# Nanobody mutations against a SnoaL-like protein from Psilocybe

The nanobody covered a surface of the target, a SnoaL-like domain-containing protein from Psilocybe, where two helices meet short stretches of strand and loop. Nonpolar side chains lined much of this site, with polar residues along one helix. All structures and binding outcomes described here were predicted by computation, and none was measured.

Target sequence: MSTSEITRQVAQEWFGYVQNHHYEKLDALATPTANWWVGGSKDKIPVAGDMPYPQRRQSTQQLNEGADKSSTELVGLTVDGSVAVLEVHRTLDGPGEKHYDTYAIVKLILNEEGKIQEVREYLDFFALFKYLGVPGF

Starting nanobody: QVQLVESGGGLVQPGGSLRLSCAASGFSITGYNMNWYRQVPGQGLEWVTSINVYGDADYADSVKGRFTVSRDNPKSTVSLQMNSLKPEDTGVYYCMARPVTNPYLLHWGQGTQVTVSS

Modelled complex:
């Protein structure tokens, strides 16, 4: 298999586990030292910054499980070499009529062994902060 | 159930002092990193200070040496002593509690207004 074919397969598995709430399987796709970065100015954005992949995965799981309903749909997948870029549509319906319905970009970067070494996530902070109840949103 | 309530805000002249308090109810702050943020009119939310579960504090450069944060876990309260206040310290001050392991599980207070005006 080419590097791009391996990368596409891993990205599709990763997304499938997210979509189907198999969060425990996500850690096996990554190296023990993998990092999950969420974009934004870390000095002003309480969610942004680097975090060990297992810890961010657990945080994402808890956010989704805390919602009354959650869904994630794949809008597009682009692959080049060891890099996959996923566009996803996320919906959360939370307690107190909280609602999140917007899009994110998730970039997966694999090492030479086909394991995820880096996740870079770009998301809609206006939507997220409103959902989380951040003051001023 | 879970609630953070800030108090101690008000109007003060430049060079004055205020002490803010944040009281938690419905949970124990012991397992939480506690934070103060402020919202200045016309600007976004700005981090002011944090105090972790071990009592170690960190401060934004703009407030170092003037502000002191402290926590009282048995009383479930956090305090912010603000000295040598400047007009640029004017804003709504929010207390925020974050569990050590989850950046998405945020508890915010309602805020208290601090106005520094000559």

Numbering runs sequentially along each chain and follows no antibody scheme. Each round mutated the current lead, initially the starting nanobody, and was compared with it.

## 1. Asn102→Gln

Binder Asn102, in CDR3, lay against target Ser59 and hydrogen-bonded to Gln62. The Asn102→Gln variant underperformed in silico and could not be placed reliably on the target. Glutamine keeps the amide but adds a carbon, which may have spoiled the hydrogen-bond geometry.

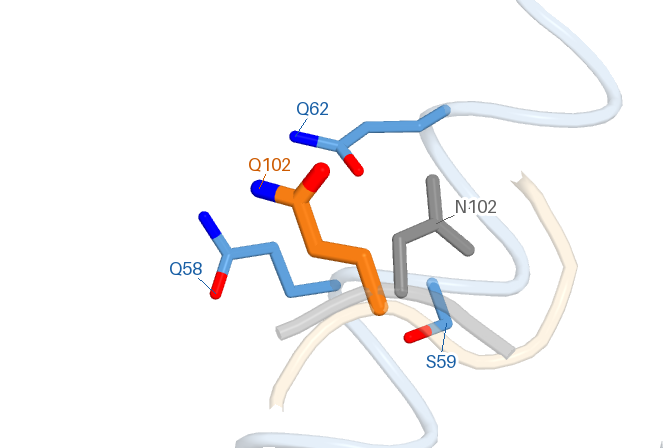
Asn102→Gln near target Gln58, Ser59 and Gln62, with the old side chain gray, the new one orange and target residues blue. In every panel, a dashed line is a polar contact in that particular model; the text counts only contacts that most of the models share.

## 2. Tyr104→Trp

Tyr104→Trp enlarged a CDR3 ring that nestled among target Val47, Ser59, Leu63 and Leu128. The calculation disfavored the mutation, and the binding mode became uncertain. The bulkier indole probably fitted this largely nonpolar pocket poorly.

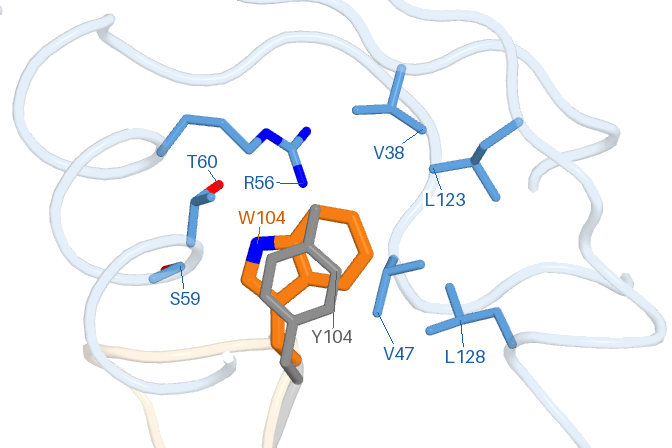
Tyr104→Trp with target Val47, Arg56, Ser59 and Leu128.

## 3. Asn102→Asp/Tyr104→Phe

Asn102→Asp/Tyr104→Phe put a charge on the binder's contact with target Ser59 and Gln62 and removed the hydroxyl from the ring beside Val47 and Leu63. The pair ranked worse, with no dependable pose. Both mutations preserve shape while removing a hydrogen-bond donor, but this round could not separate their effects.

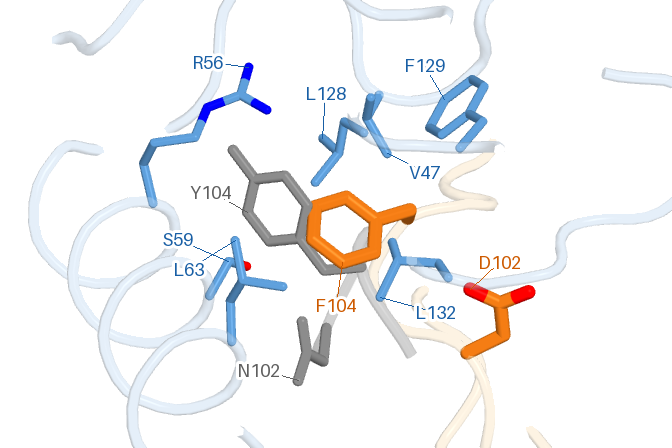
Asn102→Asp/Tyr104→Phe with target Val47, Ser59, Leu63 and Leu128.

## 4. Tyr104→Asp/Leu106→Asp

Tyr104→Asp/Leu106→Asp replaced the pocket tyrosine and a CDR3 leucine resting on target Pro46. The modelled interaction became far weaker, and no trustworthy arrangement emerged. Carboxylates are costly to strip of water, so they probably suited this nonpolar surface badly, though the share of each was unknown.

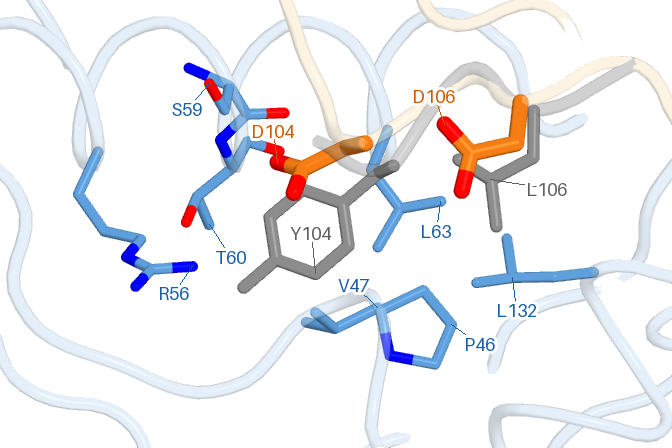
Tyr104→Asp/Leu106→Asp laid onto the earlier pose, near target Pro46, Val47, Ser59 and Leu63.

## 5. Asn102→Arg/Pro103→Gly

Asn102→Arg/Pro103→Gly altered the binder's partner for target Gln62 and the adjacent proline, which touched target Met51 and Ser59. The variant ranked about level with the current lead and was not kept. The nanobody took a different pose, in which neither new residue held a steady contact. The tie therefore said little about tolerance at the original site.

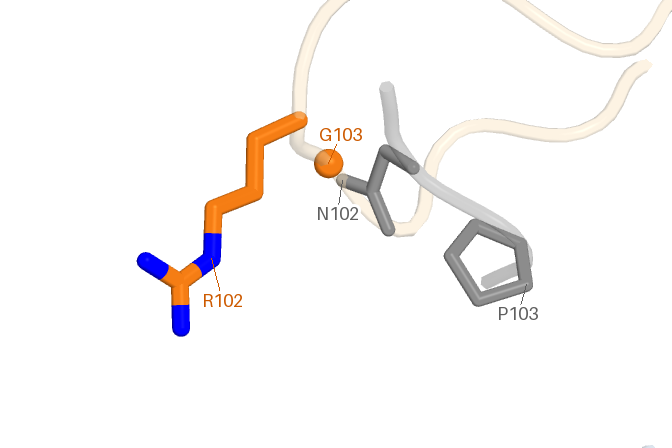
Asn102→Arg/Pro103→Gly, with the old binder laid onto the new pose and no target residue near enough to draw.

## 6. Leu106→Val

Leu106→Val shortened the binder side chain lying on target Pro46. The calculation had no clear preference, and the current lead stayed. The pose again shifted, with Val106 against target Asn35 and forming a backbone hydrogen bond with Gln117. Valine thus was not shown to replace leucine at Pro46.

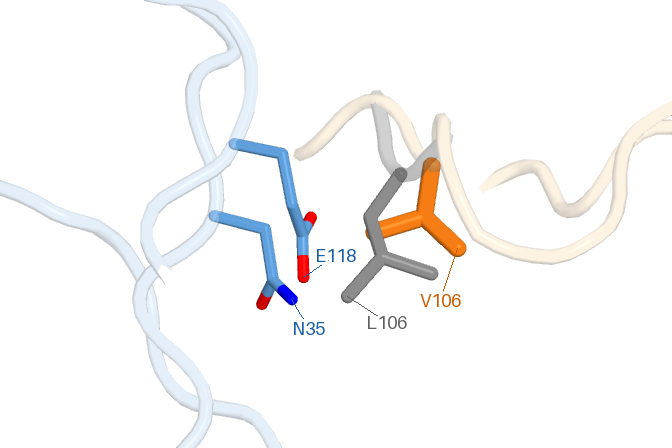
Leu106→Val, with the old binder laid onto the new pose, near target Asn35 and Glu118.

## 7. Met96→Ser

Binder Met96, at the base of CDR3, also touched target Pro46. Met96→Ser weakened the modelled interaction and left the pose unresolved. A small polar serine probably could not supply the same nonpolar packing, either against the proline or within the nanobody.

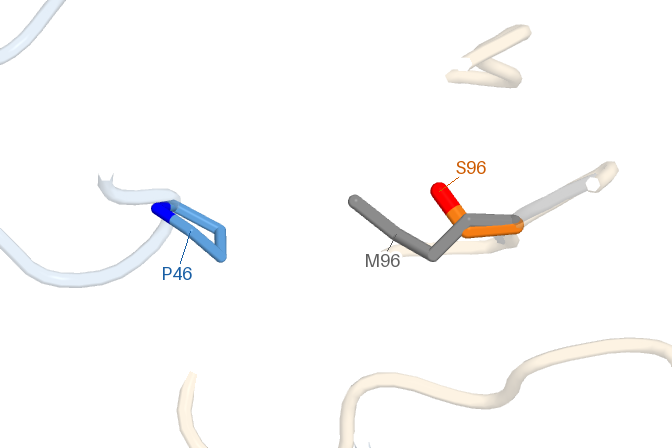
Met96→Ser laid onto the earlier pose, beside target Pro46.

## 8. Arg98→His

Arg98→His replaced a CDR3 residue that only grazed target Pro46. The variant outperformed the current lead by a wide margin in silico and took its place. His98 packed against Pro46, and binder Leu106 gained contact with target Leu132, while binder Thr101 lost its backbone hydrogen bond to target Ser59 and Pro103 its packing there. A compact aromatic ring plausibly suited the proline better than a long, charged chain.

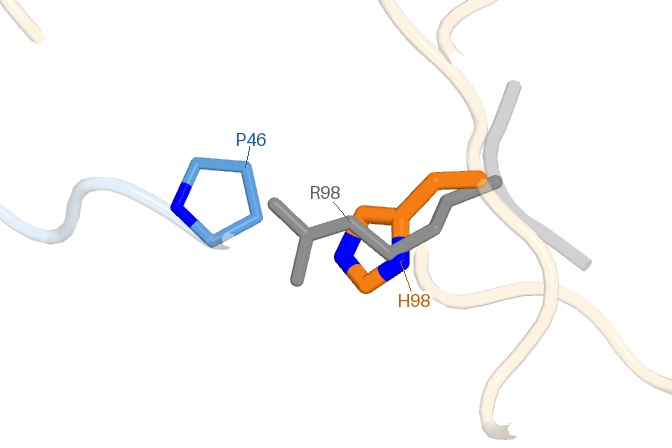
Arg98→His beside target Pro46.

## 9. Asp58→Ser/Tyr104→Arg

Binder Asp58, in CDR2, formed a salt bridge with target Lys44, while Tyr104 occupied the pocket by Val47, Leu63 and Leu128. Asp58→Ser/Tyr104→Arg was strongly disfavored by the calculation and had no well-defined placement. Losing the ion pair, introducing charge into a nonpolar pocket, or both could have been responsible.

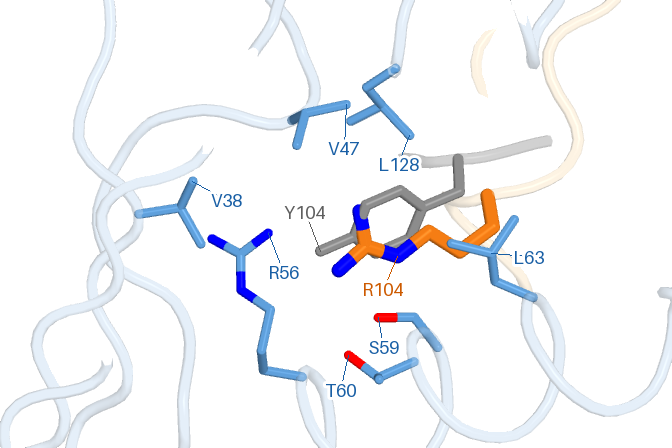
Tyr104→Arg laid onto the earlier pose, among target Val47, Ser59, Leu63 and Leu128.

## 10. Leu105→Lys/Leu106→Met

Leu105→Lys/Leu106→Met changed two CDR3 leucines, the first lacking a consistent target contact and the second now touching target Leu132. The modelled interaction grew stronger, and both mutations were carried forward. Lys105 brushed target Gln62, and Met106 settled on Pro46. Lysine may have suited an exposed position and flexible methionine the nonpolar surface, but neither was tested alone.

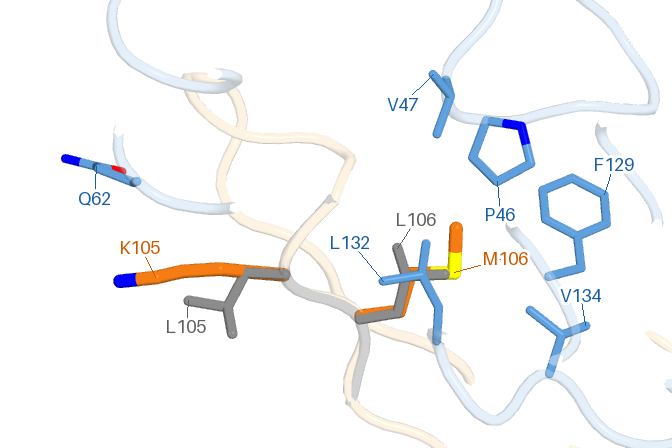
Leu105→Lys/Leu106→Met with target Pro46, Gln62 and Leu132.

## 11. Thr101→Gln

Binder Thr101, in CDR3, made only glancing contact with target Gln55 and Ser59. Thr101→Gln left the ranking essentially unchanged and was not adopted. The longer side chain lay against Gln55, but this polar contact, probably near solvent, appeared to add little.

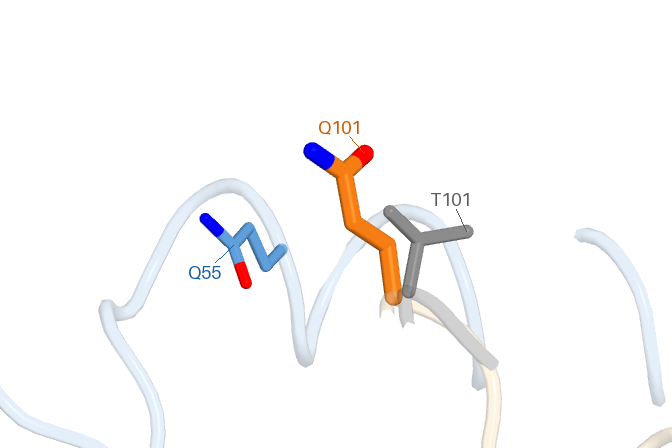
Thr101→Gln beside target Gln55.

## 12. Tyr104→Leu

Tyr104→Leu placed an aliphatic side chain where the binder's ring met target Val47, Ser59, Leu63 and Leu128. It underperformed in silico. Leu104 kept these contacts except Leu63, while binder Asn102 gained a hydrogen bond to target Ser59 and Trp108 reached target Ile45. Those additions apparently did not compensate for a less completely filled pocket.

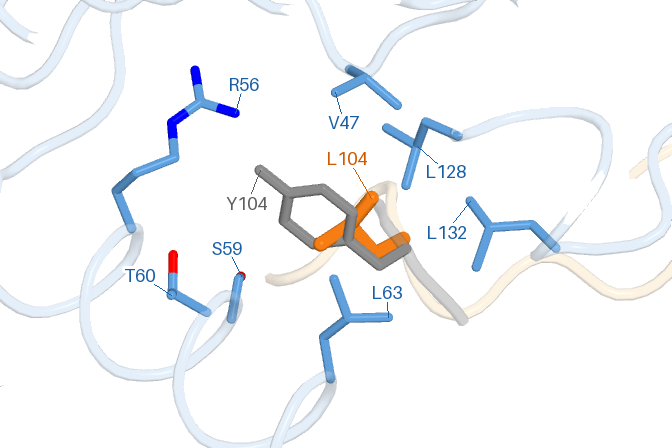
Tyr104→Leu with target Val47, Ser59, Leu63 and Leu128.

## 13. Tyr104→Phe

Tyr104→Phe, now on its own, removed only the hydroxyl from the binder's pocket residue. The variant ranked worse, although Phe104 still touched target Val47, Ser59, Leu63 and Leu128. The packing contacts did not explain the loss, which suggested a role for the hydroxyl itself.

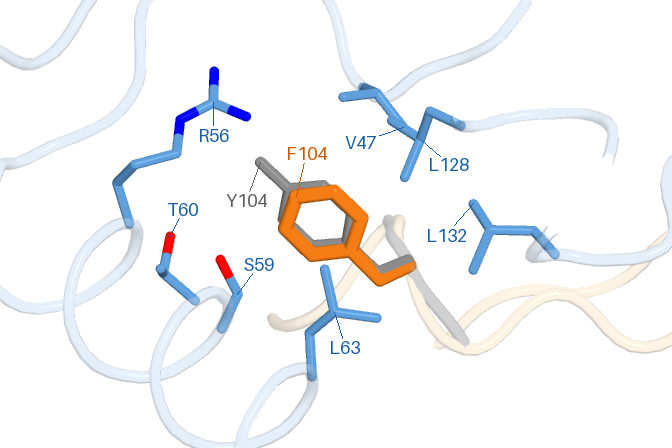
Tyr104→Phe with target Val47, Arg56, Ser59 and Leu63.

## 14. Pro103→Asn

In the current lead, binder Pro103 sat against target Val47 and Met51. With Pro103→Asn, the modelled interaction weakened sharply and the nanobody's position became uncertain. Proline offers a nonpolar ring and restrains the backbone, and either may have supported this pose. The earlier glycine variant had also failed to retain it.

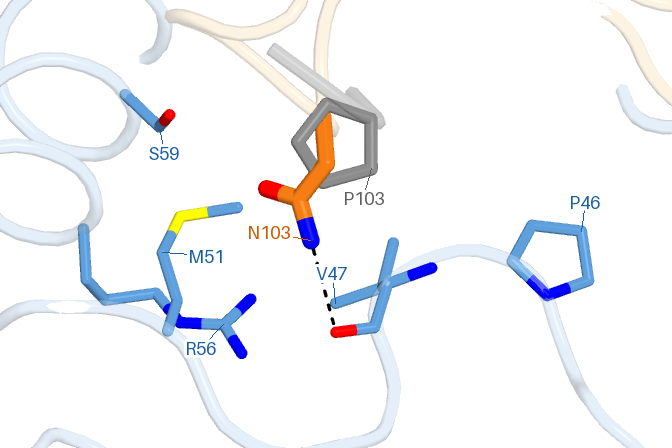
Pro103→Asn near target Pro46, Val47 and Met51.

## 15. Met106→Phe

Met106→Phe introduced a rigid ring where the binder's methionine touched target Pro46. The calculation heavily disfavored it. Phe106 nevertheless reached target Ile45, Pro46, Val47 and Leu132, and binder Pro103 regained target Ser59, while binder Met96 lost Pro46. The ring may have crowded its neighbours, although the contacts alone did not account for so large a drop.

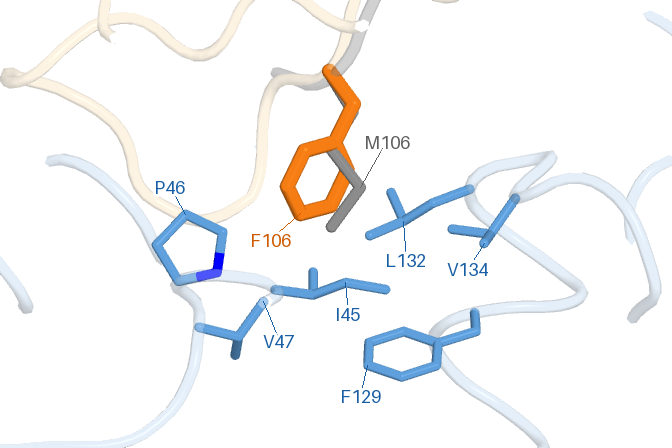
Met106→Phe among target Ile45, Pro46, Val47 and Leu132.

## 16. Pro99→Leu

Pro99→Leu changed a CDR3 residue that had no lasting contact with the target. The variant outperformed the current lead in silico and was retained. Leu99 likewise made no steady contact, but binder Trp108 gained target Ile45 and binder Met96 lost target Pro46. The effect was presumably indirect, perhaps because removing proline let the loop settle differently.

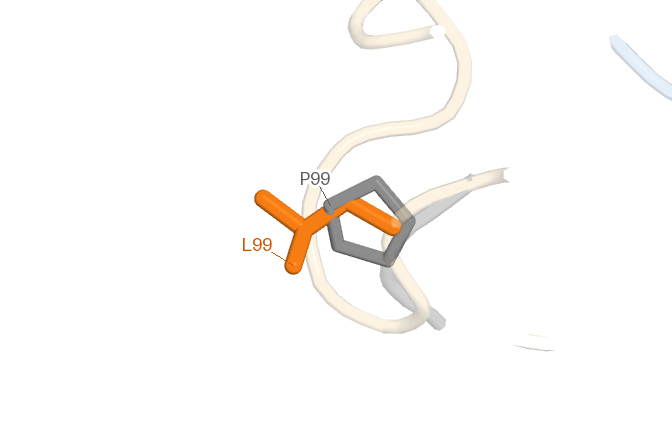
Pro99→Leu, with no target residue close enough to be drawn.

## The final design

The best design combined Arg98→His/Pro99→Leu/Leu105→Lys/Leu106→Met. It ranked far better than the starting nanobody, and its interface was predicted with confidence.

Final nanobody: QVQLVESGGGLVQPGGSLRLSCAASGFSITGYNMNWYRQVPGQGLEWVTSINVYGDADYADSVKGRFTVSRDNPKSTVSLQMNSLKPEDTGVYYCMAHLVTNPYKMHWGQGTQVTVSS

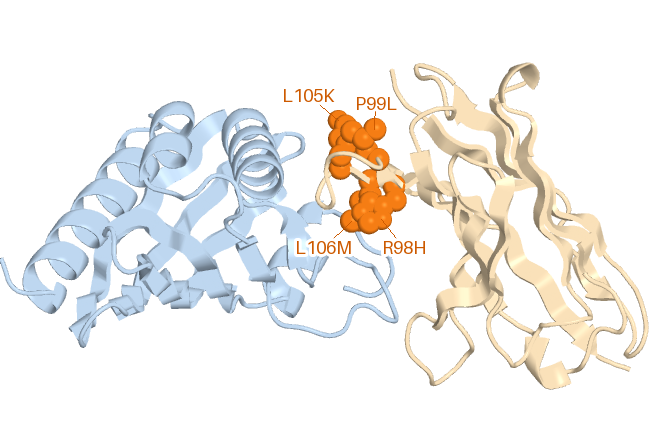
The final complex, with the target pale blue, the binder pale orange and side chains that differ from the start as orange spheres.

## What the predictions favor

The predictions favored tyrosine at binder position 104 over every replacement tried. In the final model it packed among target Val47, Arg56, Ser59, Leu63 and Leu128 and hydrogen-bonded to Arg56, which may explain its advantage over phenylalanine. Beside it, the preferred residues were a short amide, Asn102, bonding to target Gln62, and a rigid Pro103 against target Met51 and Ser59.

Target Pro46 was best served by a compact ring, binder His98. Position 106 appeared to suit a flexible nonpolar chain, with Met106 finally lying on target Ile45 and Leu132. Leucine at 99 and lysine at 105 made little direct contact, and the lysine was favored only as part of a pair.

The framework completed the modelled interface, although it was never mutated. Binder Tyr37 and Leu45 made hydrogen bonds involving backbone atoms with target Lys44. Binder Leu45, Tyr94 and Trp108 covered target Pro135, with Trp108 also touching target Ile45 and Val134.

The calculations argued against larger rings at binder positions 104 and 106, serine at 96 and asparagine at 103. Charge at 104 or 106 also looked unfavorable, though it was tested only in pairs. Extra contacts alone did not ensure a stronger predicted interaction.